The starting design is a 94-residue minibinder that lays its β-sheet against a helix of an AlpA family phage regulatory protein from Mesorhizobium. All structures and binding effects described here are computed, not measured.

Target sequence: MVYDAGQAHIPSNSPRAHFLPASLVAERYSISLMTLWRWLRSDLGFPKPLYIGRNRYWLESDLATWEETRRAGSGLVQKGCHQ

Starting design: MSEKAKRIVEKTQDRFKSQGLDTNAKVESFTDDNGETRYGAAFWPKDSDSADNAMFIEFTPDGIIAVDREFAKQNGYEVEYSKDTIELKKLPAQ

Computed backbone of the complex, before any changes:
């Protein structure tokens, strides 16, 4: 049992899909645009952008999902192992 | 930043300018896994309100090692590089 299966009804097509441009994504993580591009090319599993016309965007829900993955991995901030 | 690295940024802006695009540039350095210095640069039009649609390159003082080809294509350009220079070719109108 590794998930919540209690949803009986989900409205189709959630009311808001938030697309964030690169500047807001960079601001969200307090990084530069250069670092954002390096993340895209790295093995961090960072969400790939969507292209709408000539513009590059990220879906906020994809960012949130990735953040949960990172939060689980970075929950080891405490160095409780004493030396 | 090294003089060679500065030259690469200048050459890249010159290539954009030769295509009619006067650009802003922002450069950042970092150390790779081998302890070598690498640079990244973002280029976007001077008349743009933001760098949201900047084209990126990654380089060392010896030359360019990566360019954002997918972004260039989405903006109507094929981008190539050799050594310290990019080449932009405008794709046919769709």
């Amino acid at each position: 049992m590794v998930y919540d299966a209690g949803q009986a009804h989900i409205p189709s097509n959630s009311p808001r899909a938030h697309f964030l441009p690169a500047s807001l994504v960079a601001e969200r993580y307090s990084i530069s645009l250069m670092t954002l591009w390096r993340w895209l090319r790295s093995d961090l599993g960072f969400p790939k952008p969507l292209y709408i016309g000539r513009n590059r965007y990220w879906l906020e829900s994809d960012l949130a999902t990735w953040e949960e993955t990172r939060r689980a991995g970075s929950g080891l901030v405490q160095k409780g192992c004493h030396q | 930043m090294s003089e060679k690295a500065k030259r690469i940024v200048e050459k890249t802006q010159d290539r954009f300018k030769s295509q009619g695009l006067d650009t802003n540039a922002k450069v950042e350095s970092f150390t790779d896994d081998n302890g070598e210095t690498r640079y990244g640069a973002a280029f976007w039009p001077k008349d743009s309100d933001s760098a949201d649609n900047a084209m990126f390159i990654e380089f060392t003082p010896d030359g360019i090692i990566a360019v954002d080809r997918e972004f260039a294509k989405q903006n109507g350009y094929e981008v190539e590089y050799s050594k310290d220079t990019i080449e932009l070719k405008k794709l046919p109108a769709q």

On the binder's sheet, Glu28 hydrogen-bonds to target Ser32 and touches Met34, Phe30 rests on target Arg38, Phe56 covers target Leu33, Met34 and Trp37, and Glu58 lies against target Trp37 while forming a salt bridge with Arg41. In its loops, Asp52 meets target Pro21 and Ser23, Asn53 hydrogen-bonds to target Asn55 and the Arg56 backbone, and Asp68 touches target Trp37 and pairs with Arg56. Its second helix sets Glu70, Phe71 and Gln74 around target Tyr51, and Asn75 against target Arg54. This design is the first baseline, meaning the best so far, on which each mutant is built.

The mutant carrying A42L and Q74Y is predicted to associate with the target about as readily as the baseline. Leu42 reaches target Leu33 and Met34, where alanine only grazed Met34, and Tyr74 keeps glutamine's contact with target Tyr51. Gains and losses elsewhere may cancel, and neither change is kept.

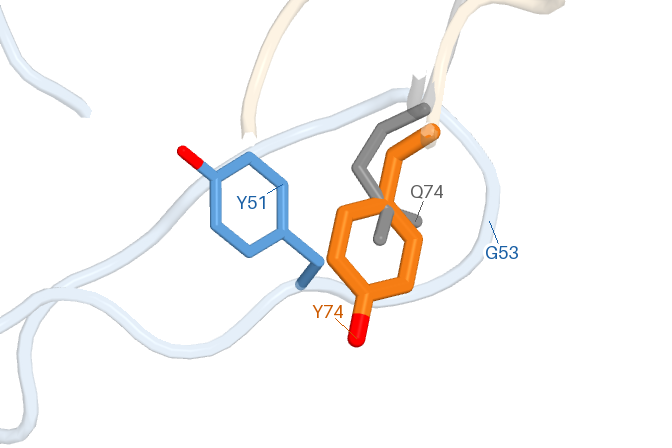
Q74Y beside target Tyr51 and Gly53, with the old side chain gray, the new one orange and target residues blue. Each close-up shows one of several predicted models, with close polar atoms joined by dashes; the text goes by what most predictions agree on, which may be fewer bonds.

All told, the E28L and Q74D mutant is computed to bind far more weakly. It cannot be placed reliably on the target, so its contacts are unknown. Leucine cannot make Glu28's hydrogen bond to target Ser32, but the short, charged Asp74 may also suit target Tyr51 poorly.

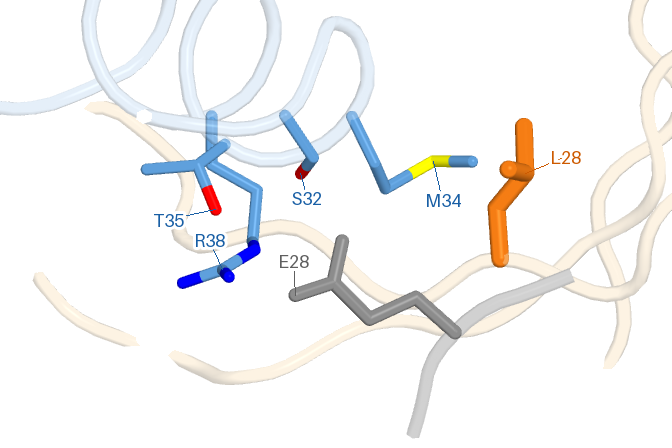
E28L laid onto the baseline pose, near target Ser32, Met34 and Arg38.

Making E28Y and I57V in the binder is expected to lower affinity sharply. No dependable binding arrangement emerges. Since Ile57 only brushes target Met34 and Trp37, the bulky ring replacing Glu28 is the likelier cause, though the changes are not separated.

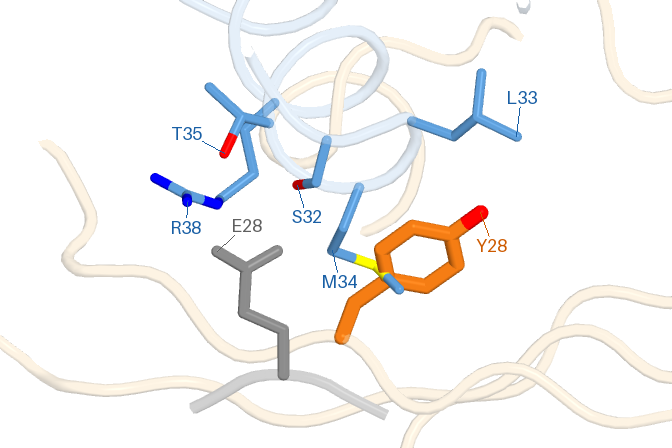
E28Y overlaid on the baseline pose, near target Ser32, Leu33 and Met34.

After F30D, predicted binding appears essentially unchanged, so the baseline stands. Aspartate trades the ring's packing against target Arg38 for a salt bridge with it. Any benefit may be offset because the binder's own Arg38 now lies near that like charge, and binder Asn75 loses its hydrogen bond.

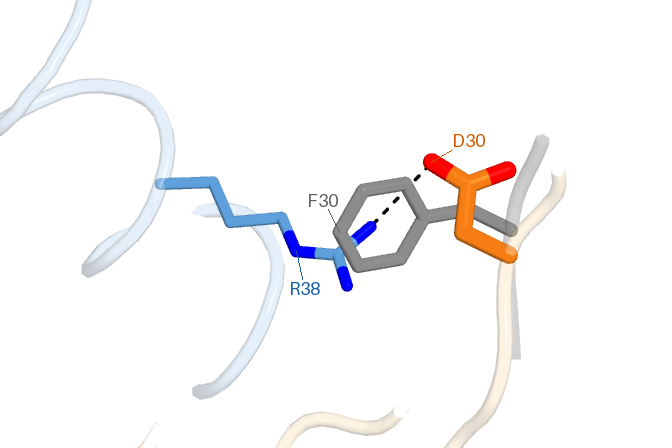
F30D beside target Arg38.

E58P greatly destabilizes the modelled complex, leaving no trustworthy pose. Proline cannot reproduce Glu58's salt bridge with target Arg41. It also lacks a backbone amide hydrogen and may distort the strand that carries binder Phe56.

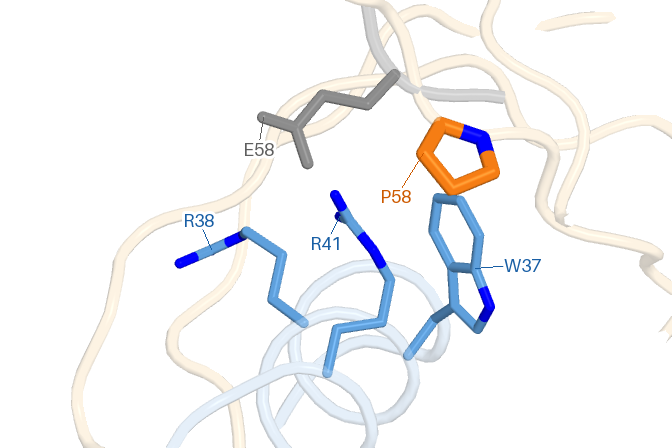
E58P placed on the baseline pose, with target Trp37, Arg38 and Arg41.

Owing to F30W, the predicted complex strengthens, and this mutant becomes the baseline. Phenylalanine lay against target Arg38 alone, whereas tryptophan also reaches Met34. The larger ring plausibly helps by spanning two long side chains one helical turn apart.

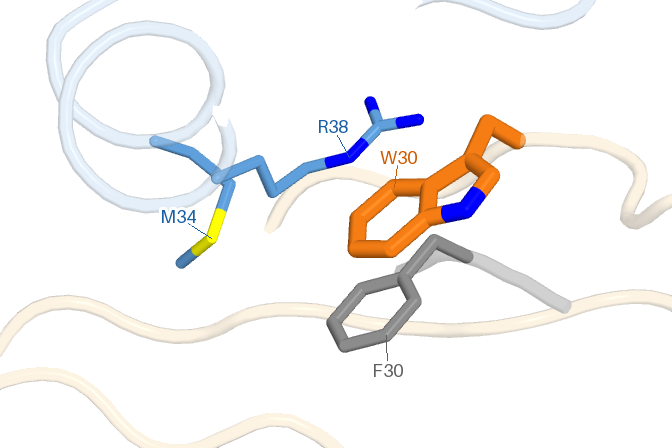
F30W with target Met34 and Arg38.

The D68L and F71W mutant is predicted to associate far less readily than the baseline. Leu68 still touches target Trp37 but gives up the salt bridge to Arg56, and Trp71 only skims that arginine, where phenylanine sat against it. The binder also shifts, losing contacts from Trp30 to target Met34 and Glu70 to target Tyr51. Lost charge, added bulk or both could be responsible.

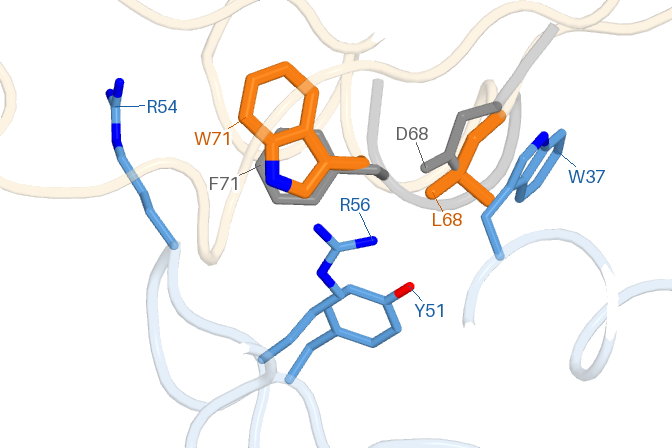
D68L and F71W among target Trp37, Tyr51, Arg54 and Arg56.

Taken together, E28W, I57F and A66Q make computed binding much weaker. No reliable placement is found. Tryptophan removes the carboxylate that bonded to target Ser32, while the other changes enlarge residues that scarcely reached the target, so the cause is unresolved.

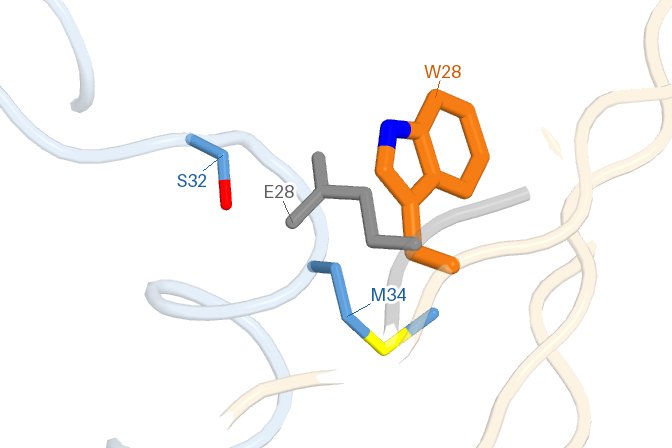
E28W superimposed on the baseline pose, beside target Ser32 and Met34.

A42Q with Q74H is expected to raise affinity, and both are carried forward. Gln42 reaches target Leu33, which alanine did not, and His74 takes over glutamine's place against target Tyr51. The backbone of binder Phe71 also gains a hydrogen bond to that tyrosine. A closer fit at either patch could explain the gain.

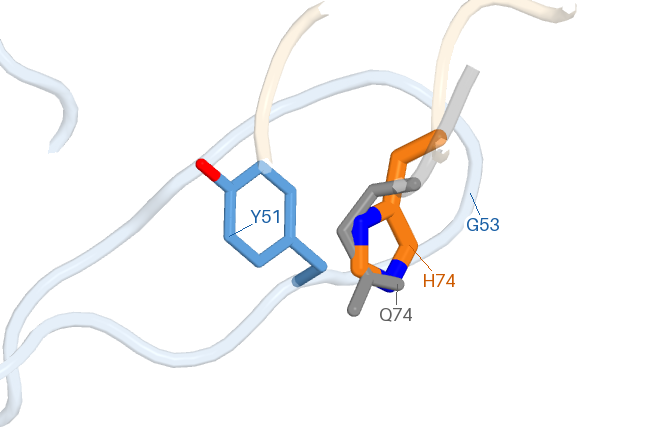
Q74H next to target Tyr51 and Gly53.

After F56S and N75K, predicted binding is reduced. Ser56 retains only target Trp37 from the patch that phenylalanine covered, giving up Leu33 and Met34. Lys75 has a backbone hydrogen bond with target Arg54 but lacks asparagine's packing there. New contacts from binder Gln42 and Phe71 apparently fail to compensate.

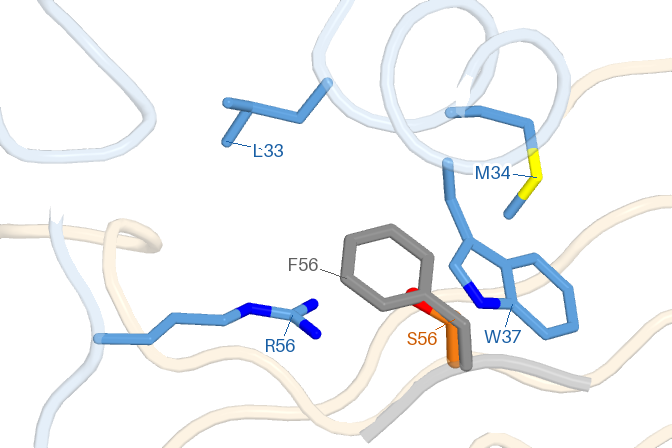
F56S with target Leu33, Met34, Trp37 and Arg56.

The combination of E58S, V67I and N75L destabilizes the modelled complex. Ser58 stays against target Trp37 without the salt bridge to Arg41, and Leu75 stays against target Arg54 without the hydrogen bond to its backbone. Ile67, like valine, hardly meets the target. The lost polar interactions are the likeliest cost.

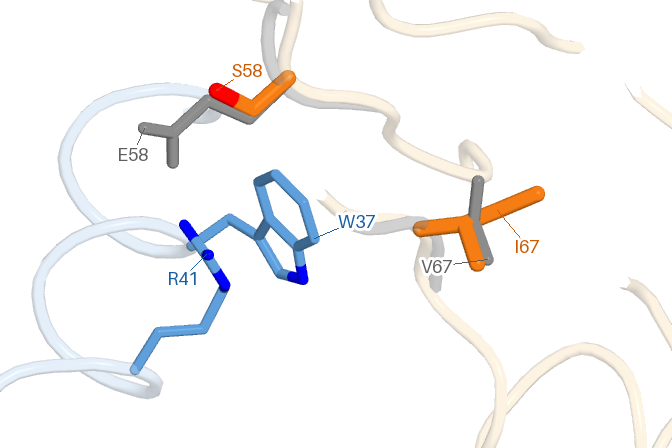
E58S and V67I near target Trp37 and Arg41.

With E28Q, E58L and F71N, the predicted complex weakens greatly and has no credible pose. The changes remove two interface carboxylates, one of them paired with target Arg41, and the ring that lay on target Arg56. Their individual costs cannot be told apart.

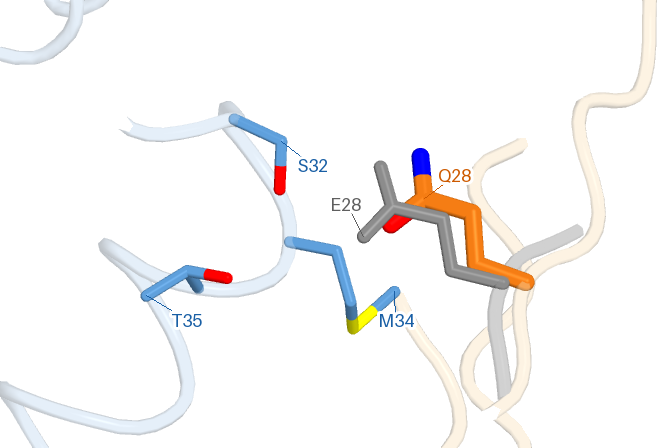
E28Q laid onto the baseline pose, near target Ser32, Met34 and Thr35.

The W30F, A41I and E58H mutant is computed to associate far less readily than the baseline. Its position on the target is uncertain. It undoes the favorable tryptophan, enlarges a residue at the fringe of target Met34, and offers target Arg41 a histidine in place of an acid. Any of these may contribute.

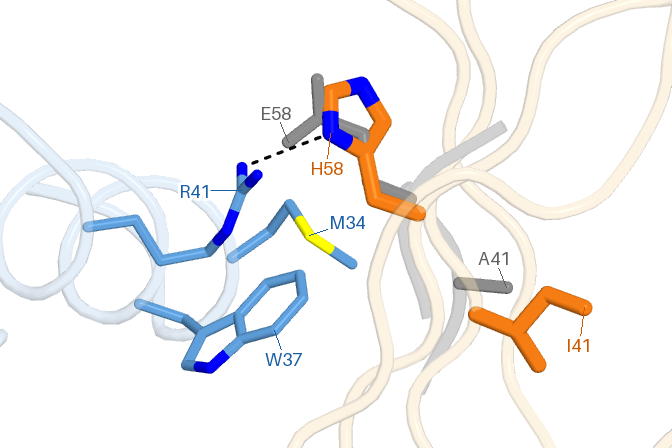
E58H and A41I with target Met34, Trp37 and Arg41.

Overall, the F71Y and T85G mutant is predicted to bind much more weakly. Tyr71 still lies on target Arg56 but lacks the backbone hydrogen bond to target Tyr51, and binder position 85 makes no lasting contact before or after. The contacts scarcely explain so large a drop, though glycine might loosen its strand.

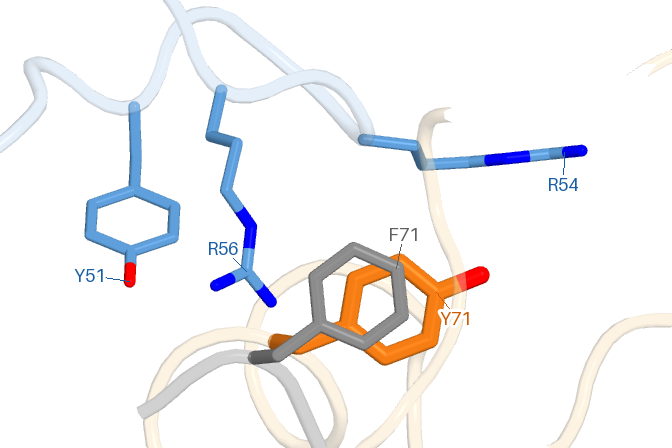
F71Y among target Tyr51, Arg54 and Arg56.

Introducing Q19E, A51L and K83G is expected to raise affinity, and all three join the baseline. Binder Leu51 settles against target Leu33, which alanine only grazed. That hydrophobic contact is the most visible explanation, but Glu19 and Gly83, which like their predecessors make no persistent target contact, could act indirectly.

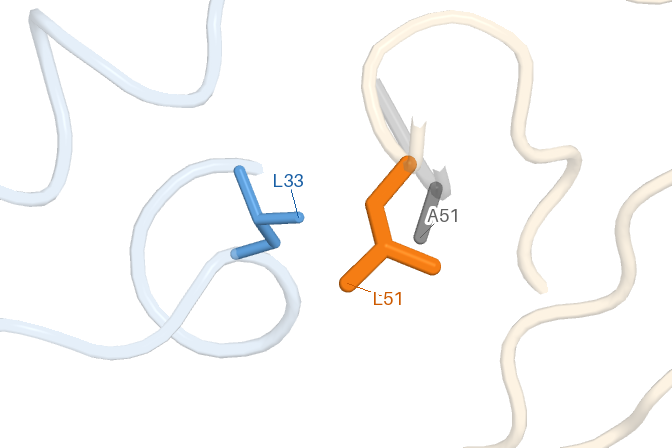
A51L beside target Leu33.

Following D52E, I57M and D68N, predicted binding is greatly reduced. Glu52 keeps aspartate's contacts and adds packing against target Ala22, while Met57 remains peripheral. Asn68 still touches target Trp37 but loses the salt bridge to Arg56, and binder Phe71 and Asn75 lose hydrogen bonds. As with D68L, the missing charge is a reasonable suspect, though neither mutant isolates it.

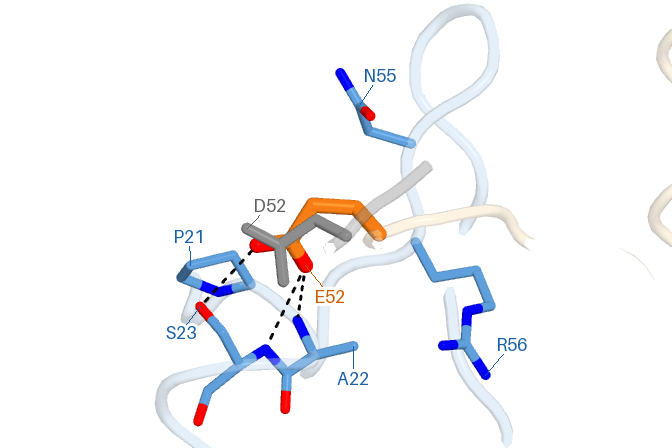
D52E with target Pro21, Ala22, Ser23, Asn55 and Arg56.

Together, Q42L, E70Q and F71V destabilize the modelled complex. Leu42 sits closer against target Leu33 and Met34, and Gln70 stays on target Tyr51. Val71 touches target Tyr51 and Arg56 but forfeits the backbone hydrogen bond to the tyrosine. Losses elsewhere, including Glu28's bond to target Ser32 and Trp30's contact with target Met34, may outweigh new contacts in the binder's loop.

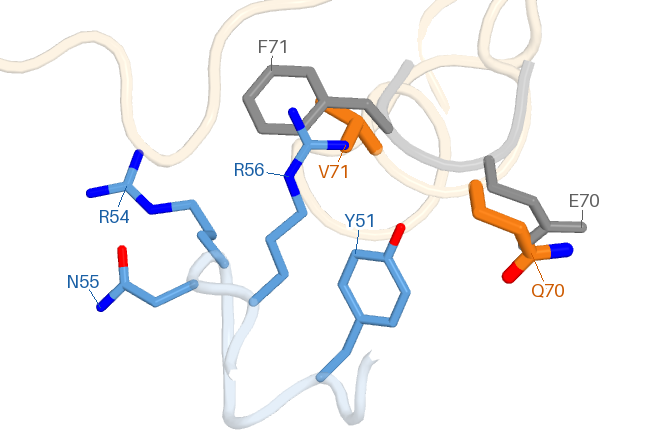
F71V and E70Q near target Tyr51, Arg54, Asn55 and Arg56.

Owing to N53H and M55F, the predicted complex strengthens, and both changes are kept. In the baseline, Asn53 only brushes target Arg54 and Asn55, whereas His53 lies against both and hydrogen-bonds to the asparagine, as a polar ring is equipped to do. Binder position 55 has no consistent target contact either way, although Phe55 might help through the fold.

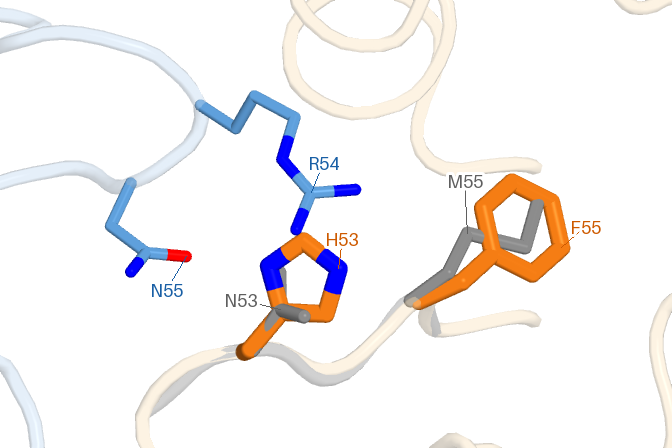
N53H and M55F with target Arg54 and Asn55.

This last mutant is the best design overall, with a confidently modelled interface and far better predicted binding than the start. It carries Q19E, F30W, A42Q, A51L, N53H, M55F, Q74H and K83G.

Final design: MSEKAKRIVEKTQDRFKSEGLDTNAKVESWTDDNGETRYGAQFWPKDSDSLDHAFFIEFTPDGIIAVDREFAKHNGYEVEYSGDTIELKKLPAQ

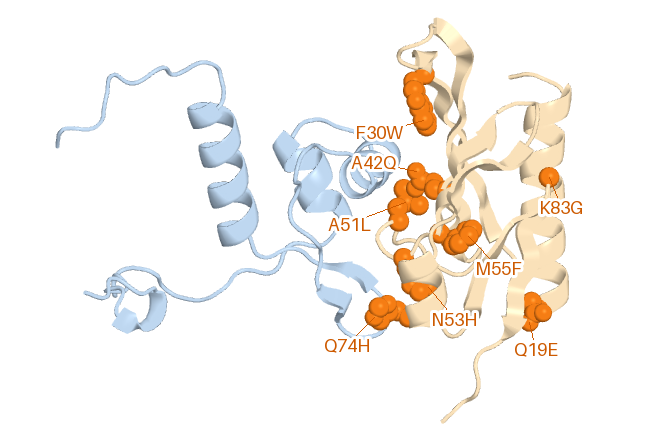
The final complex, with the target pale blue, the binder pale orange and side chains that differ from the start as orange spheres.

The predictions favor a binder that covers the target's Leu33, Met34 and Trp37 with large nonpolar side chains: Phe56 centrally, Trp30 reaching across to target Arg38, and probably Leu51. Of the gains, only F30W is isolated as a single change. Around this patch they favor acids, with Glu58 facing target Arg41, Asp68 facing target Arg56, and Glu28 and Asp52 hydrogen-bonding to target Ser32 and Ser23 respectively. An acid is not automatically best beside an arginine, however, since Asp30 brings no predicted gain.

Near target Tyr51, Arg54 and Asn55, the favored binder mixes rings with polar groups, using His53, Glu70, Phe71, His74 and Asn75. The predictions argue against proline at binder position 58 and, more cautiously because those changes come in groups, against shrinking Phe56 or replacing Glu28, Glu58, Asp68, Phe71 or Asn75. Added packing fares best when the existing salt bridges stay in place.